Designing a minibinder against a DUF3168 protein

The target is a DUF3168 domain-containing protein from Heliobacteriaceae.

Target sequence: MSITELIAVLKQTAPFTYFANTFPPLAGDCAAVQLTGGGEASLKANISRPALQILIRASDPAVAEKKATDLHQALHGKRNFDVGTTHVIFCAAAQSGPLFLGLDENNRSVYSLNFTLITEEA

Starting minibinder: DDDNAMRMEMLEEYVDLATNARSVDELRREFRRFMRKLARELRATPSMRRNAPELRSIFRRLFRRALRLLAAQ

The two are predicted to dock like this:
């Protein structure tokens, strides 16, 4: 799966402004999405274990917390869906809820969401 | 939550048996044992009973693919 395909799914799940990898210099309230290699794959079982991180940033602390909470609840336990040609069997959060990372240089609240995906390729 | 942890544990058990099977016959035997264990665990966990058809379908799909891959070696 590509990060562009994953962002398309995230937009459908929870409308917001999503960027790949990092926050752009002039973005307002937004999310940065990072997809990494994650855990060990099994060719025999035809599965991979990508790691997904979503950073949520907003100037209003209540907006940041609510967006992070809503997206966590929507993704944790989500299963049996497609991202491009990749089938996601299962998506599990690494923590019980969003992780508050503090404020950025402009006093915007930042939350981290971390998930393990279990995927198969066609 | 406990249901998500159970799903991950079941998935990891499946991945282990599919990764370690060295023959089609071994894979079939281990998968049948896995599906019996899955059925017992679903009976013991009422909150997951509505998910049982989906879970069986997922594991059967994965198993059919693993059989094809193993037979092609």
């Amino acid at each position: 799966m590509s990060i562009t395909e994953l962002i398309a799914v995230l937009k459908q799940t929870a409308p917001f402004t999503y960027f790949a990898n990092t926050f752009p210099p002039l973005a307002g309230d937004c999310a940065a999405v990072q997809l990494t290699g994650g855990g060990e794959a099994s060719l025999k079982a035809n599965i991979s274990r990508p790691a997904l991180q979503i950073l949520i940033r907003a100037s209003d602390p209540a907006v940041a917390e609510k967006k992070a909470t809503d997206l966590h609840q929507a993704l944790h336990g989500k299963r049996n869906f497609d991202v491009g040609t990749t089938h996601v069997i299962f998506c599990a959060a690494a923590q019980s809820g969003p992780l508050f990372l503090g404020l950025d240089e402009n006093n915007r609240s930042v939350y981290s969401l971390n998930f393990t995906l279990i995927t198969e390729e066609a | 939550d406990d249901d998500n942890a159970m799903r991950m544990e079941m998935l990891e058990e499946y991945v282990d048996l599919a990764t370690n099977a060295r023959s089609v016959d071994e894979l079939r035997r281990e998968f049948r044992r896995f599906m019996r264990k899955l059925a017992r665990e679903l009976r013991a966990t009422p909150s997951m009973r509505r998910n049982a058809p989906e879970l069986r379908s997922i594991f059967r799909r994965l198993f059919r693919r693993a059989l094809r891959l193993l037979a092609a070696q």

All structures and binding effects described here are computed, and none has been measured.

1. The first variant is Asn4→Lys/Met8→Phe/Glu12→Asp/Ala66→Glu. Binder Asn4 hydrogen-bonds to target His76, Met8 rests against target Phe90 and Ile118, Glu12 forms a salt bridge with target Arg49, and Ala66 grazes target Lys44. Predicted binding is sharply reduced, and the starting design stays. The variant has no reliable modelled placement, and the damage cannot be assigned to any one swap.

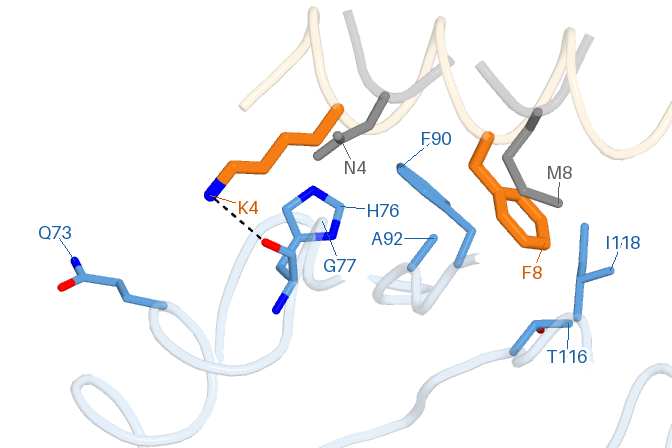
Met8→Phe and Asn4→Lys, with old side chains in gray, new ones in orange, and target residues including His76, Phe90 and Ile118 in blue. Dashes in these pictures mark polar contacts in a single prediction; the text goes by what most predictions agree on, which may be fewer bonds.

2. Glu12→Ala removes the acid in the binder's first helix that pairs with target Arg49. This variant comes out behind the start in the prediction. Alanine hardly reaches the arginine, which suggests that a polar partner for it is worth having.

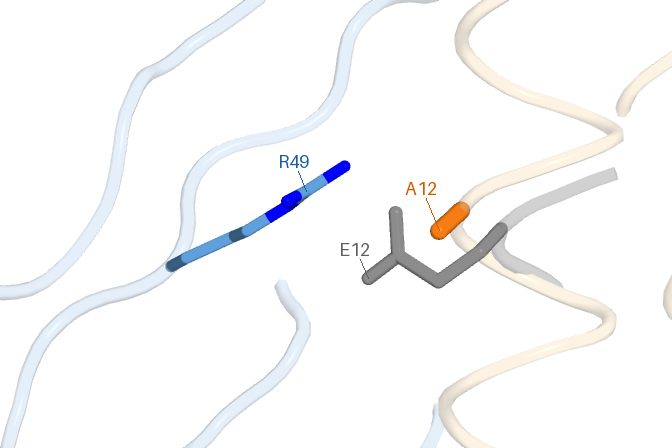
Glu12→Ala beside target Arg49.

3. Asp1→Ser/Leu11→Ala/Glu12→Leu/Ala21→Leu changes Leu11, which lies against target Ile118, and the Glu12 salt bridge. Binder loop residues Asp1 and Ala21 only brush target His76 and Lys44, respectively. The result is a much poorer predicted binder than the start, with no dependable docking position. Losing hydrophobic contact and a charge pair together is a plausible cause.

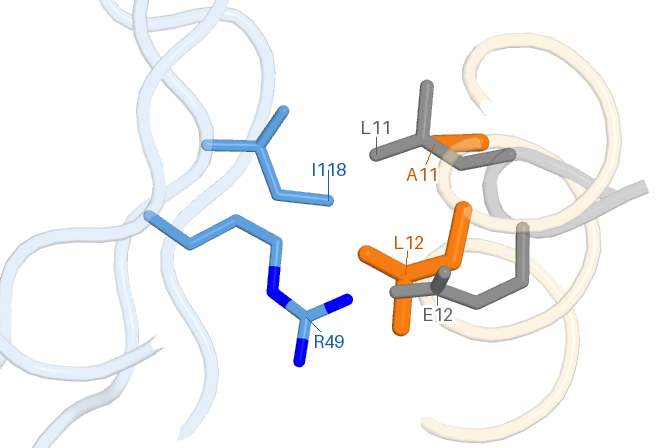
Glu12→Leu and Leu11→Ala with target Arg49 and Ile118.

4. Leu11→Lys alone replaces the first-helix leucine that contacts target Ile118. It scores far below the start, and no convincing complex emerges. The likely trouble is the cost of burying a charge near the target's nonpolar strand residues Ile89, Phe90 and Ile118.

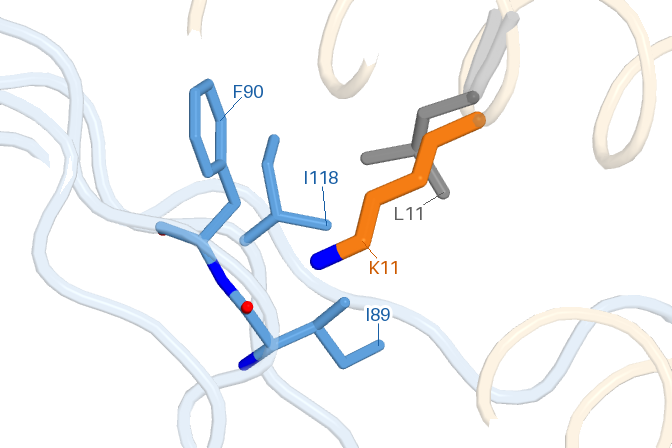
Leu11→Lys laid onto the earlier design's pose, with target Ile89, Phe90 and Ile118.

5. Val15→Thr alters a first-helix residue that touches Ala45 and Ile47 in a target loop. The modelled interaction gets stronger, making this the best design so far. Thr15 keeps the Ala45 contact. Elsewhere, binder Tyr14 meets target Ala45, Glu54 meets target Asn80, and Arg65 hydrogen-bonds to the backbone of target Glu121, while Leu62 leaves target Ile89. Threonine preserves valine's branched shape, and its hydroxyl may better suit a spot bordered by target Ser42 and Arg49.

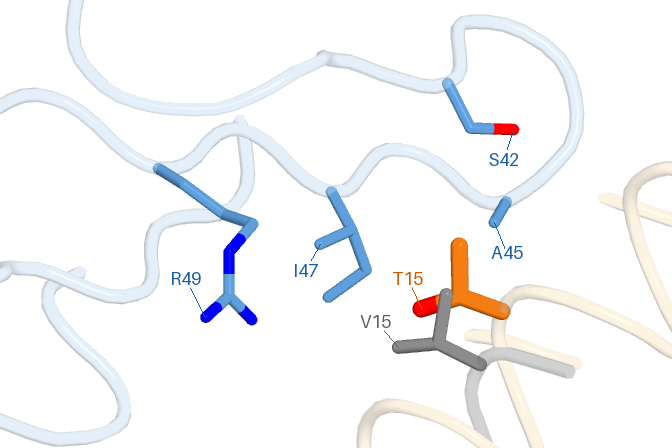
Val15→Thr among target Ser42, Ala45, Ile47 and Arg49.

6. Tyr14→His/Ala18→Met/Glu54→Lys/Leu69→Arg is made on the Thr15 design. Binder Tyr14 and Ala18 sit against target Ala45, Glu54 bonds with target Arg79 and Asn80, and Leu69 skims target Leu43 and Lys44. The variant comes out far behind in the prediction and finds no trustworthy binding position. Lysine at 54 could repel Arg79, although the other swaps may contribute.

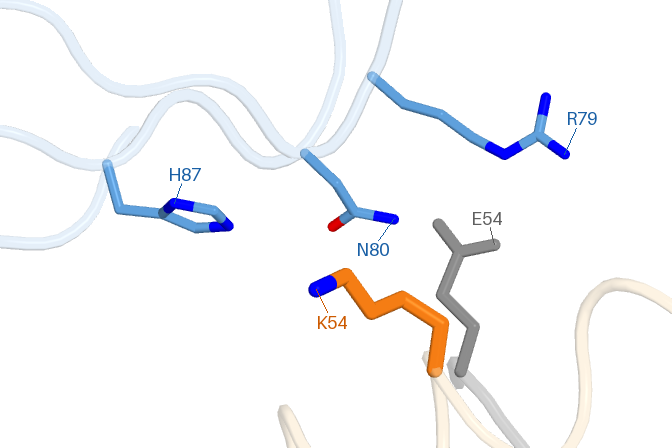
Glu54→Lys laid onto the earlier design's pose, with target Arg79, Asn80 and His87.

7. Thr15→Asp puts an acid where threonine touches target Ala45. Predicted binding is greatly reduced, so Thr15 stays. Aspartate keeps that contact, hydrogen-bonds to target Ser42 and forms a salt bridge with target Arg49, so the contacts do not explain the result. Stripping water from a partly buried charge may cost more than those bonds return.

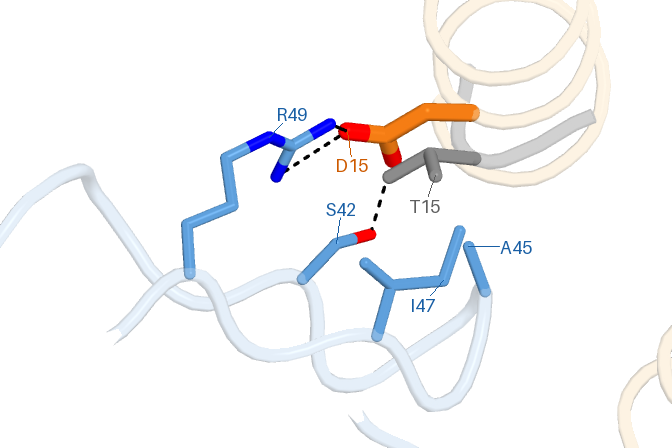
Thr15→Asp with target Ser42, Ala45, Ile47 and Arg49.

8. Arg7→Pro replaces a first-helix arginine that lies along target Phe90 and Arg79, close to the latter's positive charge. It scores below the best design so far. Proline retains only the Phe90 contact, while binder Leu62 regains target Ile89 and Tyr14 loses target Ala45. Relief from repulsion apparently does not offset the lost packing, and proline may also strain the helix.

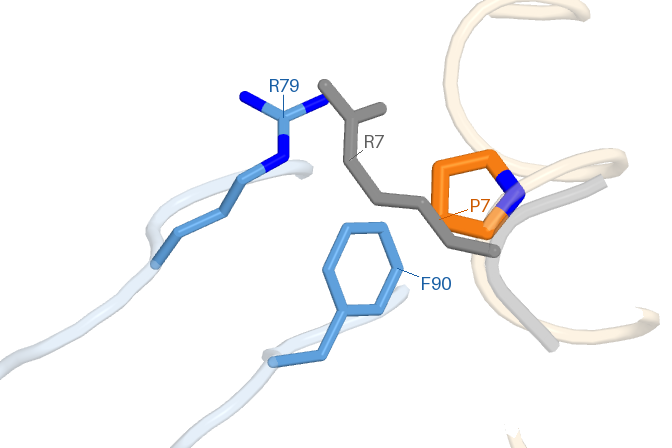
Arg7→Pro next to target Arg79 and Phe90.

9. Arg7→Ala/Glu12→Gln/Arg61→Lys/Leu69→Ile changes the same arginine, the binder's salt-bridge partners for target Arg49 and Glu120, and a leucine at the fringe of the target's Leu43 loop. The modelled interaction gets much weaker. Ala7 touches target Phe90, Gln12 hydrogen-bonds to Arg49, Lys61 still pairs with Glu120, and Ile69 remains peripheral. Binder Tyr14 and Thr15 both lose target Ala45. That shift and the smaller residue at 7 could each matter, but neither is isolated here.

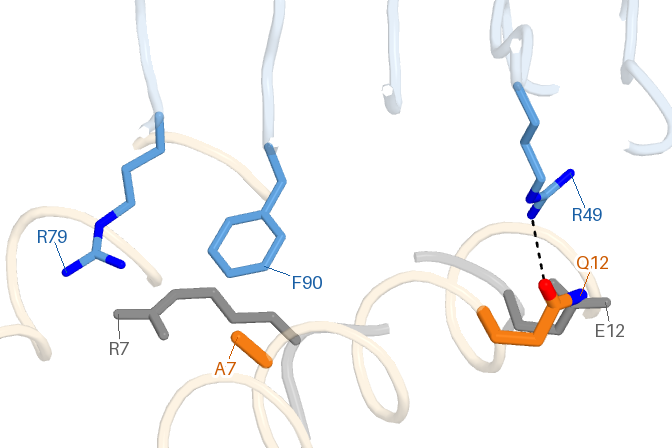
Arg7→Ala and Glu12→Gln with target Arg49, Arg79 and Phe90.

10. Glu54→Thr acts on the third helix, where the glutamate forms a salt bridge with target Arg79 and a hydrogen bond with target Asn80. This is a far poorer predicted binder than the Thr15 design, and its placement is uncertain. Short, neutral threonine probably cannot replace the glutamate's reach and charge.

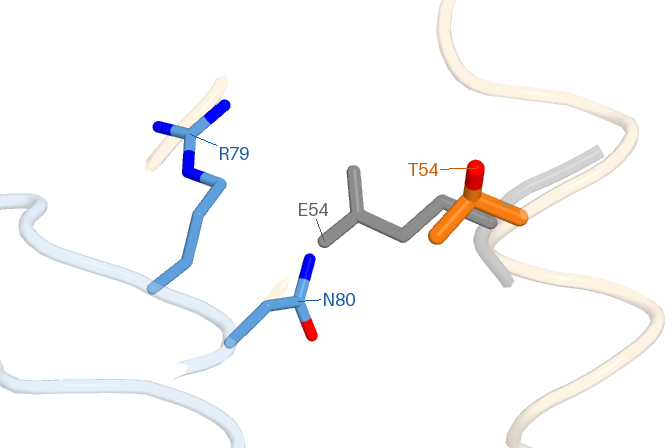
Glu54→Thr beside target Arg79 and Asn80.

11. Arg7→Ser puts a small polar residue in place of the arginine lying across target Arg79 and Phe90. In the prediction, it finishes far behind the best design so far. Serine touches only Phe90, and although the binder gains some packing elsewhere, its Arg65 loses a hydrogen bond to the backbone of target Ala122. As with proline, the inference is that this position needs bulk.

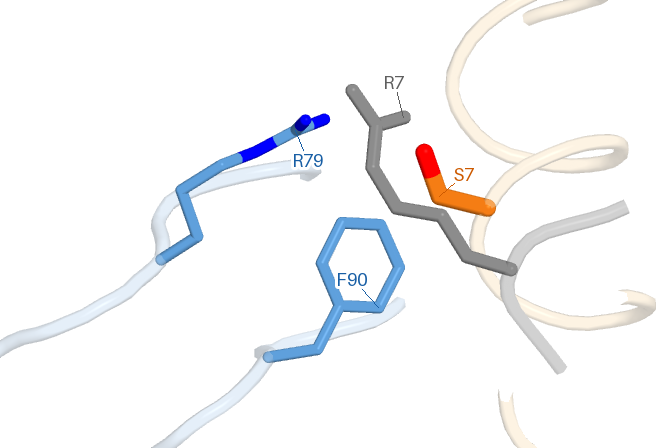
Arg7→Ser with target Arg79 and Phe90.

12. Arg7→Tyr exchanges that arginine, with its contacts to target Arg79 and Phe90, for an aromatic residue. Predicted binding is improved, and Tyr7 is carried forward with Thr15. Tyrosine keeps both contacts and hydrogen-bonds to target Asn80. Binder Asn4 gains a hydrogen bond to Arg79, while Glu54 loses its salt bridge there and Leu62 leaves target Ile47. A large neutral ring probably supplies arginine's packing without its repulsion.

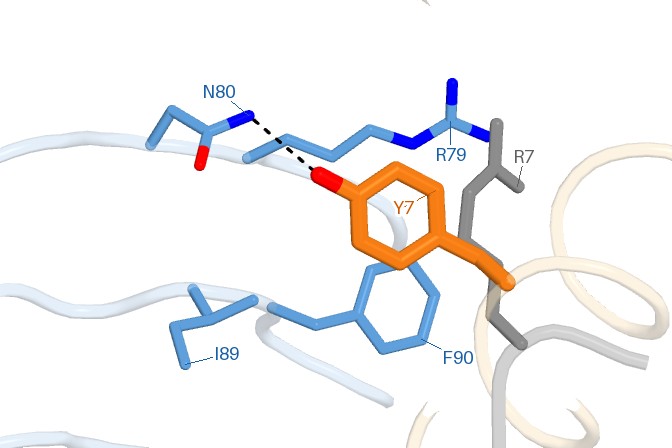
Arg7→Tyr among target Arg79, Asn80, Ile89 and Phe90.

13. Tyr7→Ile/Tyr14→Phe/Arg61→His/Leu69→Tyr replaces the new tyrosine, along with binder residues that touch target Ala45, pair with target Glu120 and graze target Leu43 and Lys44, respectively. The variant scores below the Tyr7 design. Ile7 holds only target Phe90, Phe14 scarcely meets Ala45, His61 trades the salt bridge for a hydrogen bond, and Tyr69 settles against Leu43 and Lys44. The losses seem to outweigh the added packing, though their shares are unknown.

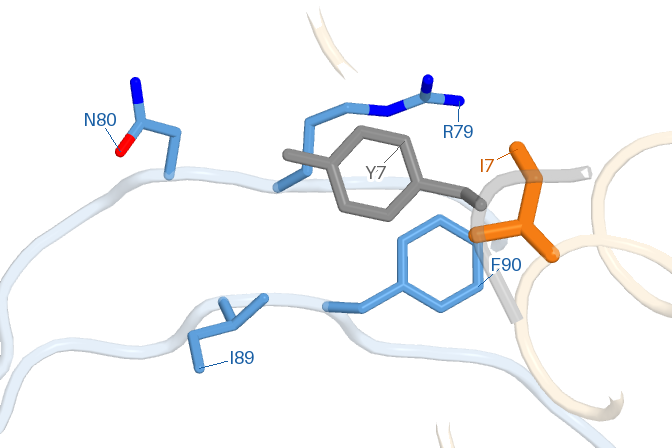
Tyr7→Ile with target Arg79, Asn80, Ile89 and Phe90.

14. Ala18→Ile enlarges a first-helix residue facing target Ala45. Against the best design so far, the modelled interaction is much weaker. Isoleucine contacts both Lys44 and Ala45 of the target, while binder Glu54 loses its hydrogen bond to target Asn80. Extra bulk against this loop may nudge the binder out of its preferred position.

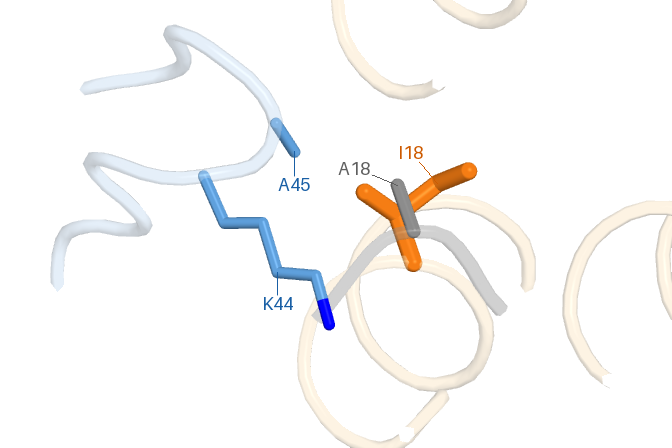
Ala18→Ile beside target Lys44 and Ala45.

15. Ala5→Arg changes a first-helix position with no lasting target contact. Predicted binding is essentially unchanged, and the swap is not kept. Arginine finds no steady partner either, presumably because it points away from the interface.

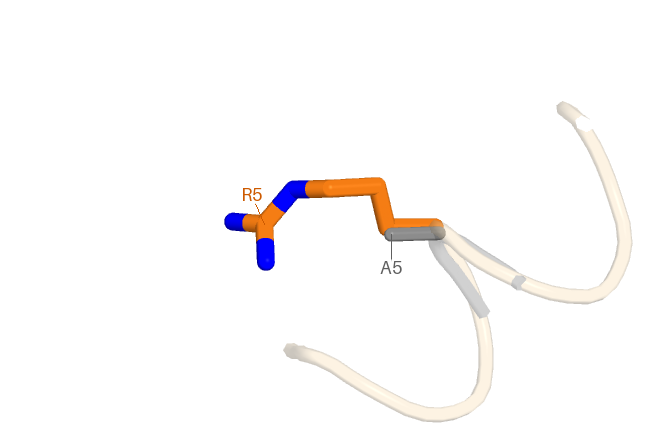
Ala5→Arg, with no target residue close enough to be drawn.

16. Asn4→Ala/Ala5→Arg/Glu12→Gln/Asn51→Asp is made on the design carrying Tyr7 and Thr15. There, binder Asn4 hydrogen-bonds to target Arg79 and touches target Phe90, Ala5 has no steady partner, and Glu12 and Asn51 only brush target Arg49 and Arg79, respectively. The variant comes out ahead in the prediction, and all its swaps are kept. Ala4 retains Phe90, Gln12 hydrogen-bonds to Arg49, and Asp51 forms a salt bridge with Arg79. Binder Asp3 also pairs with Arg79, and Asp1 and Thr15 hydrogen-bond to target His76 and Arg49, respectively. Meanwhile, binder Met8 loses Phe90 and Arg65 loses its bonds to the target's backbone. Better pairing with the target's arginines is a plausible explanation, but no single swap can claim the gain. Arg5, neutral when tried alone, still makes no steady contact.

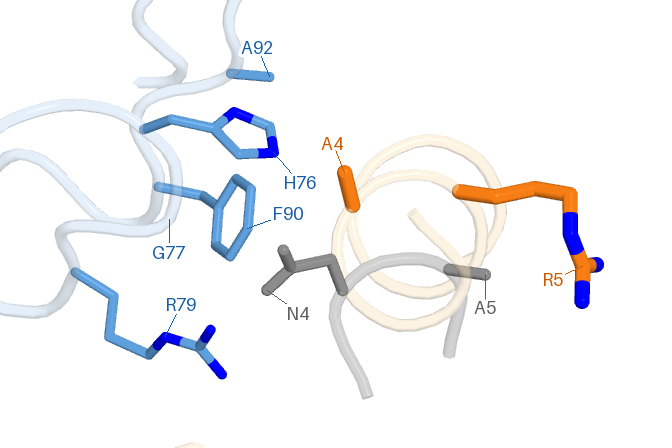
Asn4→Ala and Ala5→Arg, with target residues including His76, Arg79 and Phe90.

The best design overall is variant 16, which carries Asn4→Ala/Ala5→Arg/Arg7→Tyr/Glu12→Gln/Val15→Thr/Asn51→Asp. It is a far better predicted binder than the start, and its interface is modelled with confidence.

Final sequence: DDDARMYMEMLQEYTDLATNARSVDELRREFRRFMRKLARELRATPSMRRDAPELRSIFRRLFRRALRLLAAQ

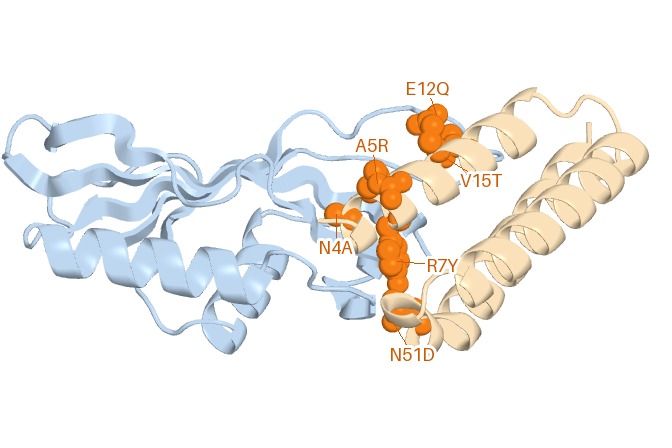
The whole final complex, with the target in pale blue, the binder in pale orange, and side chains that differ from the start as orange spheres.

The predictions favor a binder that covers the target's hydrophobic strand residues Ile89, Phe90 and Ile118, here using Ala4, Tyr7, Met8, Leu11 and Ile58. Binder position 7 does best with a large, neutral aromatic side chain. Around that patch, they favor binder acids at 3 and 51 for target Arg79, Glu54 for target Asn80, Arg61 for target Glu120, and a long polar residue at 12 for target Arg49. Against the target loop from Ser42 to Ile47, they favor compact, uncharged residues such as Thr15 and Ala18, flanked by binder Tyr14 and Thr19.

The binder changes they disfavor are a positive charge at 11, an acid at 15, a bulky branched residue at 18, serine or proline at 7, and shortening the side chains at 12 or 54. As Asp15 and Ile18 show, extra contacts alone do not ensure better predicted binding.